# Tuning a nanobody against ribosomal protein bS6

A loop methionine is the landmark of this site, offering a flexible, greasy side chain among several acidic glutamates. It belongs to the target, small ribosomal subunit protein bS6 from Chloroflexota, and the binder is a 112-residue nanobody. Every structure and outcome here is a structural model's prediction, plausible but untested by experiment.

Target sequence: MDQIRKYELVMAITPMSNEDEINSVLEKIESYINKNGGELTERDNWGIKRLSYPIQKSNEGNYVRTLFSLQASAVKELEVMLNLTEEVLLHMVSKV

Starting nanobody: EVQLVESGGGLVQAGGSLRLSCVASGIIISRRVMAWYRQPPGNERDWVATIFRDRTKYADSVKGRFTVSRDNAKNTLYLQMNSLEPEDTATYYCWDFRHQIWGQGTLVTVSS

Modelled complex:
Amino acid sequence: MDQIRKYELVMAITPMSNEDEINSVLEKIESYINKNGGELTERDNWGIKRLSYPIQKSNEGNYVRTLFSLQASAVKELEVMLNLTEEVLLHMVSKV
Amino acid sequence: EVQLVESGGGLVQAGGSLRLSCVASGIIISRRVMAWYRQPPGNERDWVATIFRDRTKYADSVKGRFTVSRDNAKNTLYLQMNSLEPEDTATYYCWDFRHQIWGQGTLVTVSS
């Protein structure tokens, strides 16, 4: 039983990306959610933030928080897509 | 498996030049956010330069002297270091921001 649930995506986009590249990533995520029967409900641009250390983790990134609804199986595919998206340094999807 | 192998370090006189190489396997360097870091003896690793696509950034201490570049055919990241100073003495590492992987490093010693 794969029900639609609410999720939070937090992702870090490399600060080396320009505005068009950032917008393209955001549009790709929204399009994927919409095409798979979900809905993006909120997007917050947190701006440039710095993680603690470059060892084992990304140091700096443009952080974007997205609230959305989607089926759990489609969330797994979203995470695969994010892993292949080179502008995205890290991501974390959590149930809300 | 992702591996990064640095080479090209050595002993050089102040004012000299060196080119460092970082050969990658398991990733395509030309599509990655890649960086050079350095660790001076007894100190923490310091950021040197970052490259993504056609864009580069440099630490103030190396700007105008160092150039980062890529060779897509060889899947290799380069750091051209000119006008070397004793303060540039360090072990140099390449870095893949996505996989957060260090290479083994290559030692650069700049003598007076």

Numbering runs sequentially along each chain, without an antibody scheme. Each mutant is built on the current lead, initially the starting nanobody, and compared with it.

## 1. V33T/R98F

The binder's Val33, in CDR1, rests against target Thr14 and Leu89. Its Arg98, in CDR3, hydrogen-bonds to the target backbone at Leu82, Asn83 and Val88. As a variant of the current lead, V33T/R98F is predicted to be a far weaker binder.

No reliable pose emerges. Phenylalanine cannot donate those hydrogen bonds and threonine adds polarity to a greasy contact, so either could be responsible.

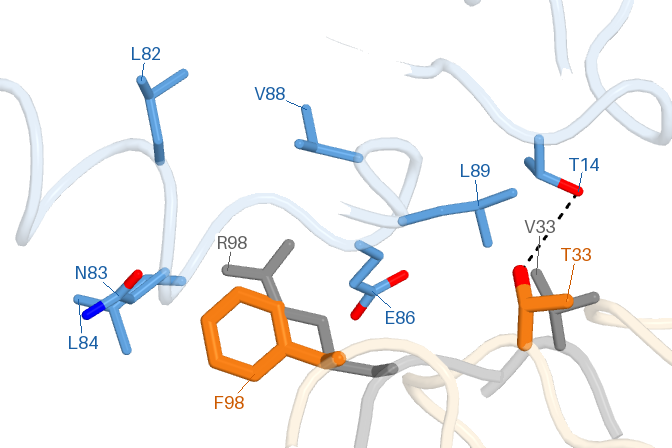
R98F and V33T near target Thr14, Leu82, Asn83, Val88 and Leu89, with old side chains gray, new ones orange and target residues blue. Dashes in these pictures mark polar contacts in a single prediction; the description keeps to bonds found in a majority of the models.

## 2. R32K/R53K/R98K

Three binder arginines become lysines: Arg32 has no stable contact, Arg53 in CDR2 forms salt bridges with target Glu21 and Glu87, and Arg98 holds the target backbone. With these changes introduced, predicted affinity holds about steady, and the current lead stays.

Lys32 pairs with target Glu86, Lys53 keeps the bridges, and Lys98 adds Thr85 to its backbone partners. Binder Gln100 loses its packing against target Lys57. Gains and losses may cancel.

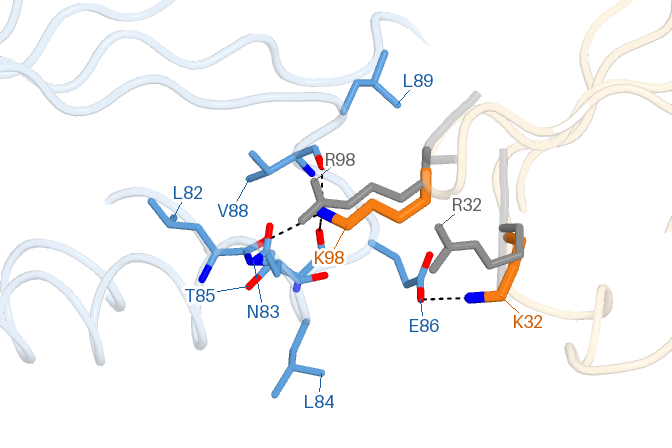
R98K and R32K beside the target stretch from Leu82 to Glu86, plus Val88 and Leu89.

## 3. R32K/R53K

This mutant again replaces the binder's unengaged Arg32 and salt-bridging Arg53, but keeps Arg98. Predicted affinity goes down.

The model finds no dependable pose. Only R98K separates this from mutant 2, so lysine at 98 appears to help in this background, offsetting a cost from one or both other changes.

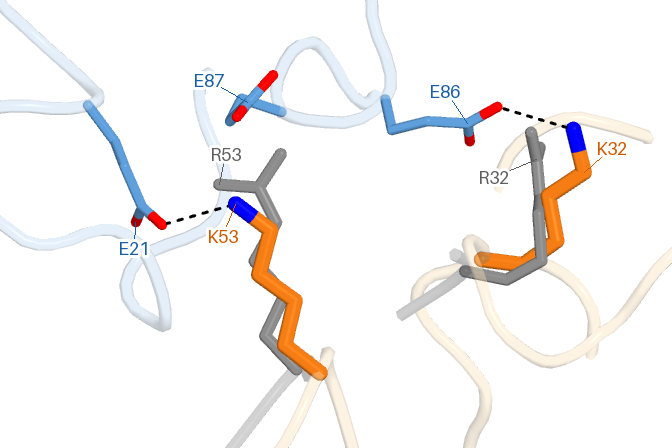
R53K and R32K with target Glu21, Glu86 and Glu87.

## 4. R31K/F97L

Binder Arg31 only grazes target Glu86, while Phe97 in CDR3 leans on target Leu89. For binding, R31K/F97L is predicted to be very harmful.

The complex has no trustworthy arrangement to inspect. Leucine may fit the Leu89 surface poorly, but both changes preserve their chemical class and neither is tested alone.

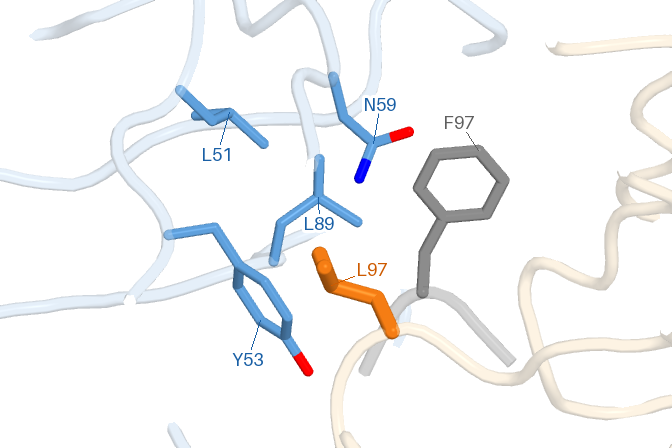
F97L among target Leu51, Tyr53, Asn59 and Leu89.

## 5. R32K/F97V/R98K

Here the binder changes at unengaged Arg32, at Phe97 against target Leu89, and at backbone-binding Arg98. According to the prediction, this makes it better at holding the target, and all three changes enter the current lead.

Val97 still meets Leu89, so that contact needs no aromatic ring. Lys32 bridges to target Glu86, and Lys98 bonds to the backbone of Leu82, Asn83, Thr85 and Val88. Its compact ammonium group probably suits that cluster of carbonyl oxygens. Binder Val33 trades Leu89 for a backbone hydrogen bond to Glu86, which now also sits near the like charge of binder Asp96.

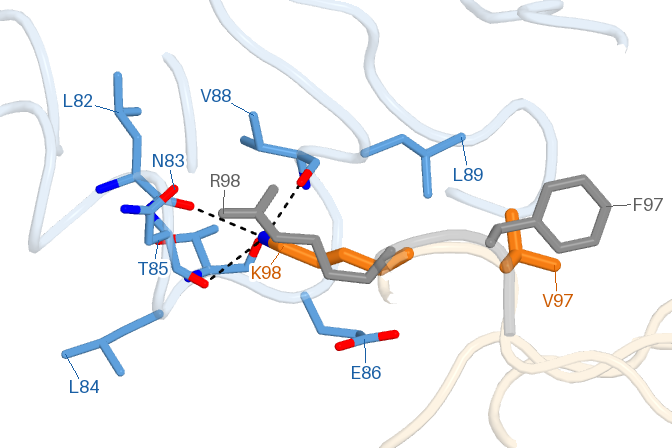
R98K and F97V with target Leu82, Asn83, Thr85, Glu86, Val88 and Leu89.

## 6. F52W/K98P

Phe52, in the binder's CDR2, covers target Thr14, Met16 and Glu87, and Lys98 grips the target backbone. Introduced into the binder, F52W/K98P gives a predicted affinity that is severely compromised.

No convincing pose remains. Proline removes the charged donor and constrains CDR3, while tryptophan may be too bulky for the Phe52 site.

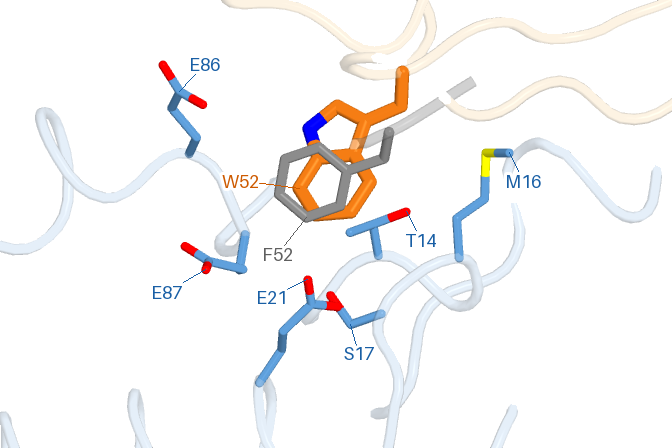
F52W with target Thr14, Met16, Glu21 and Glu87.

## 7. T50R/F52T/V97A

Binder Thr50 and Phe52 both contact target Met16, and Val97 touches target Leu89. This mutant is expected to be a much weaker binder than the current lead.

The model cannot place it reliably. Shrinking positions 52 and 97 presumably strips away hydrophobic contact, while arginine brings a long, charged chain toward the methionine.

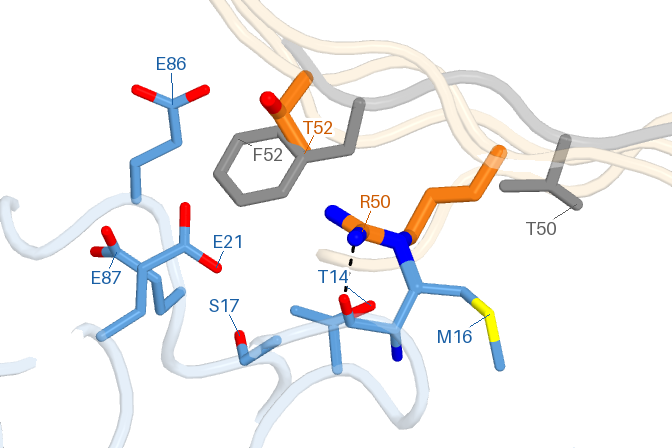
F52T and T50R around target Thr14, Met16 and Glu87.

## 8. K57E/H99R

The binder's Lys57, in CDR2, lies against target Met16, and His99 in CDR3 has no lasting partner. With K57E/H99R introduced, predicted affinity rises, and both changes carry forward.

Glu57 still touches Met16, probably through its methylene groups, and Arg99 makes no stable contact. Binder Val33 returns to target Leu89 and Asp96 no longer crowds target Glu86, but hydrogen bonds from Val33 to Glu86 and Lys98 to Asn83 disappear. Reduced repulsion might help, though the contacts don't clearly explain the gain.

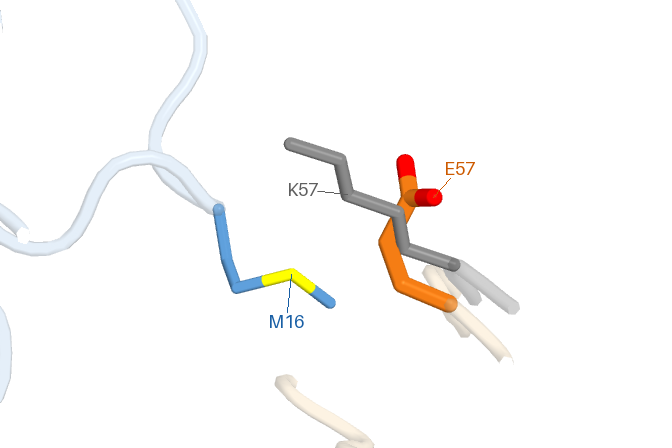
K57E next to target Met16.

## 9. V33N/R53K/Q100R

Binder Val33 contacts target Thr14 and Leu89, Arg53 bridges Glu21 and Glu87, and Gln100 just brushes Asn59. Predicted affinity for this mutant drops sharply.

The pose shifts. Asn33 makes only a backbone hydrogen bond to Glu86, Lys53 loses the salt bridges, and Arg100 skims Leu90. Binder Phe52 leaves Thr14 and Glu87, and Val97 leaves Leu89. Losing hydrophobic and ionic anchors together is the likely trouble.

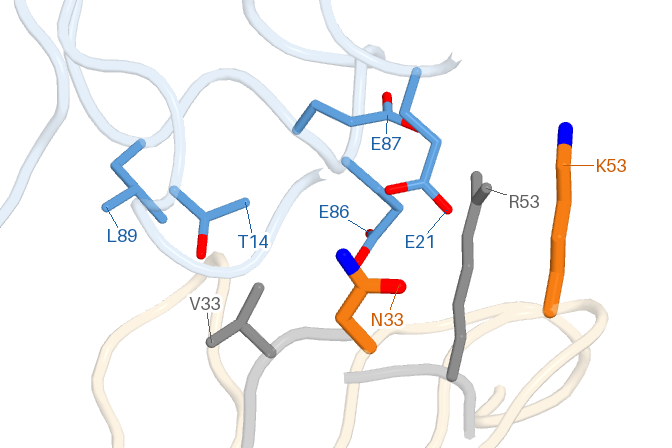
V33N and R53K with target Thr14, Glu21, Glu86, Glu87 and Leu89.

## 10. V33A/I51L

Binder Val33 sits against target Thr14 and Leu89, whereas Ile51 is only marginally near Met16. For binding, V33A/I51L is predicted to be harmful.

Ala33 loses those contacts and Leu51 remains peripheral. Alanine is probably too short here, although I51L could also disturb CDR2.

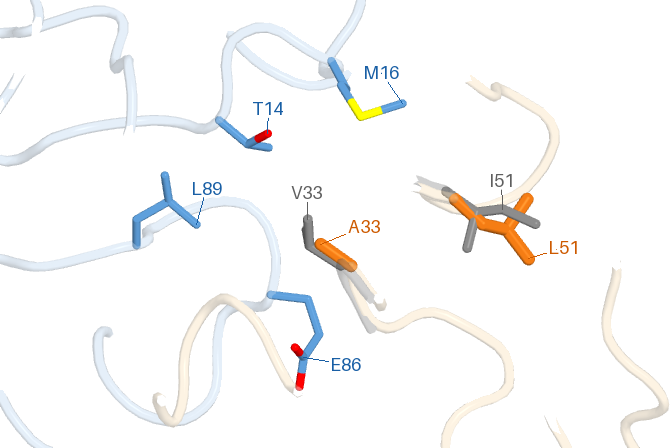
V33A and I51L with target Thr14, Met16, Glu86 and Leu89.

## 11. I51L/Q100F

Both binder residues make only glancing contact, Ile51 with target Met16 and Gln100 with target Asn59. According to the prediction, I51L/Q100F makes the binder far worse at holding the target.

No credible pose results, which such light contacts don't explain. Phenylalanine may suit the polar surroundings badly, and I51L remains a suspect too.

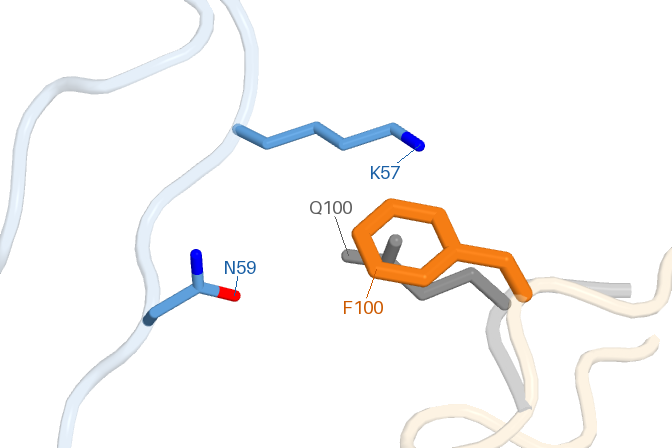
Q100F, overlaid on the current lead's pose, near target Lys57 and Asn59.

## 12. R53V/K98R

Binder Arg53 pairs with target Glu21 and Glu87, and Lys98 bonds to the backbone of Leu82, Thr85 and Val88. Introduced together, R53V/K98R gives a modelled affinity that is badly compromised.

The pose becomes uncertain. Valine cannot form salt bridges, and since arginine served at 98 in the starting nanobody, R53V is the likelier cause.

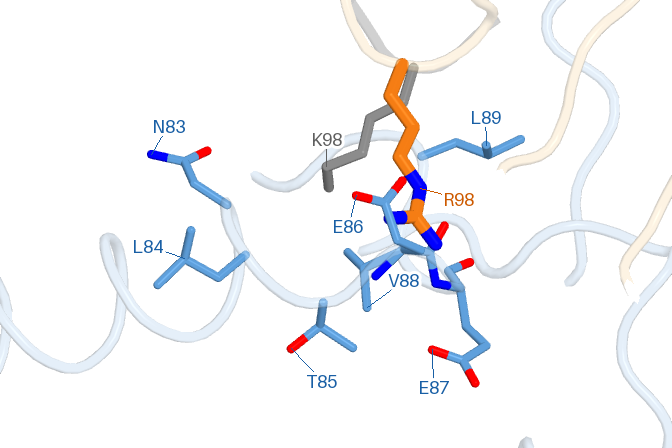
K98R, overlaid on the current lead's pose, beside target Asn83 through Leu89.

## 13. T50S/T56G

In the binder's CDR2, Thr50 contacts target Met16 and Thr56 hardly reaches it. Relative to the current lead, T50S/T56G is predicted to be a weaker binder.

Ser50 and Gly56 keep the same relationships with Met16, so the contacts offer no explanation. Losing two β-branched residues might loosen CDR2.

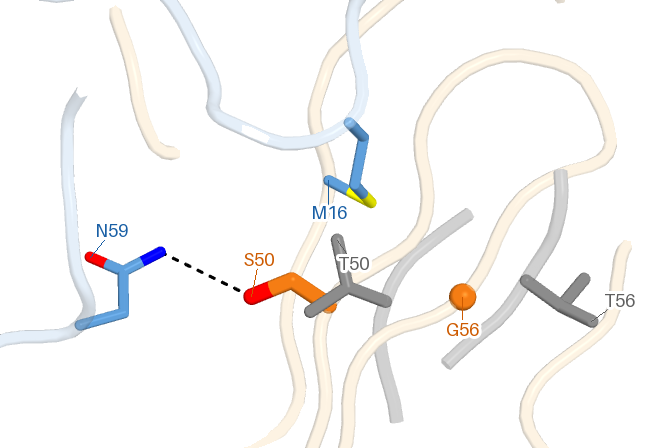
T50S and T56G with target Met16 and Asn59.

## 14. R55V/Q100G

Binder Arg55, in CDR2, hydrogen-bonds to the backbone of target Met16 and forms a salt bridge with Glu21. Gln100 grazes target Asn59. With R55V/Q100G introduced, predicted affinity falls steeply.

Val55 merely rests against Met16 and Gly100 has no stable partner, though binder Lys98 regains its bond to target Asn83. The lost polar interactions at 55 probably matter most.

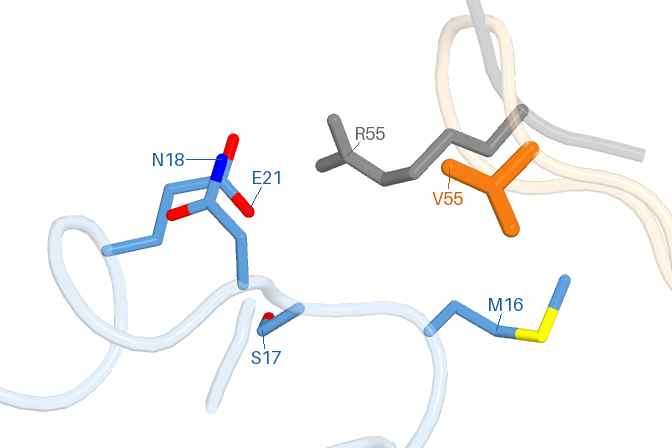
R55V with target Met16, Ser17, Asn18 and Glu21.

## 15. R31L/R55Y

Binder Arg31 lightly touches target Glu86, while Arg55 ties the Met16 backbone to Glu21. Predicted affinity for R31L/R55Y goes far down.

Leu31 stays peripheral. Tyr55 contacts Met16 and hydrogen-bonds to target Asn18, but both of arginine's interactions vanish, and binder Arg53 packs less against Glu21. Together with mutant 14, this suggests that position 55 needs its positive charge.

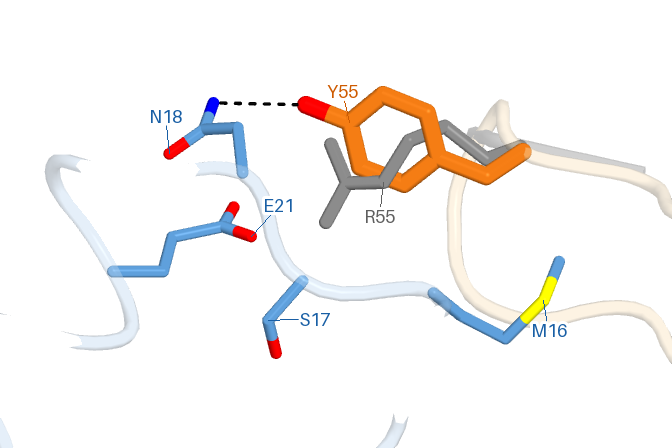
R55Y with target Met16, Ser17, Asn18 and Glu21.

## 16. R31E/Q100R

Binder Arg31 and Gln100 sit at the fringe, grazing target Glu86 and Asn59 respectively. For binding, R31E/Q100R is predicted to be beneficial, and both changes are kept.

Arg100 hydrogen-bonds to Asn59, while Glu31 remains marginal. Target Glu86 gains contacts with binder Phe52 and the Val33 backbone, but loses its Lys32 salt bridge and nears Asp96 again. Val33 also leaves Leu89. Arginine's reach may help, but Q100R is not isolated, and it makes no such bond in the shifted pose of mutant 9.

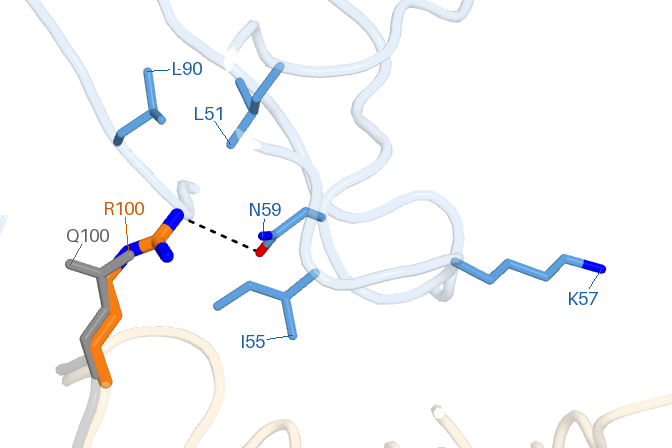
Q100R among target Leu51, Ile55, Lys57, Asn59 and Leu90.

## What this target wants from a binder

Mutant 16 is the best design overall, predicted to bind far better than the start, with a confidently modelled interface. It carries R31E/R32K/K57E/F97V/R98K/H99R/Q100R. In this complex, binder Arg99 also forms a salt bridge with target Glu86, and framework Tyr37 hydrogen-bonds to target Ser58.

Final nanobody: EVQLVESGGGLVQAGGSLRLSCVASGIIISEKVMAWYRQPPGNERDWVATIFRDRTEYADSVKGRFTVSRDNAKNTLYLQMNSLEPEDTATYYCWDVKRRIWGQGTLVTVSS

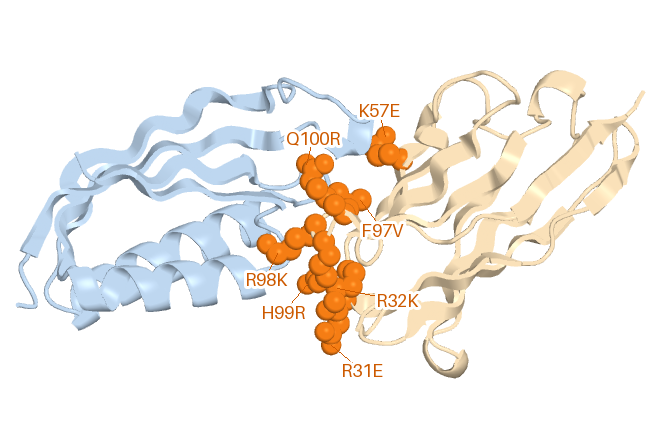
The whole final complex, with the target pale blue, the binder pale orange and side chains that differ from the start as orange spheres.

The predictions favor arginines at binder positions 53 and 55, which engage target Glu21, Glu87 and the Met16 backbone. They also favor a positive donor at 98, preferably lysine, facing the backbone of target Leu82, Thr85 and Val88. Between these anchors, the preferred packing is binder Phe52 and Thr50 against Met16, Val33 against Thr14, and Val97 against Leu89. At the edges, the best design places binder Lys32 and Arg99 by Glu86, and Arg100 by Asn59.

The models argue against removing the charge at 53, 55 or 98, shrinking Val33 or making it polar, and resizing Phe52. Even mild changes at 50, 51 and 56 deserve caution. Since every mutant combines changes, these position-by-position preferences remain inferences.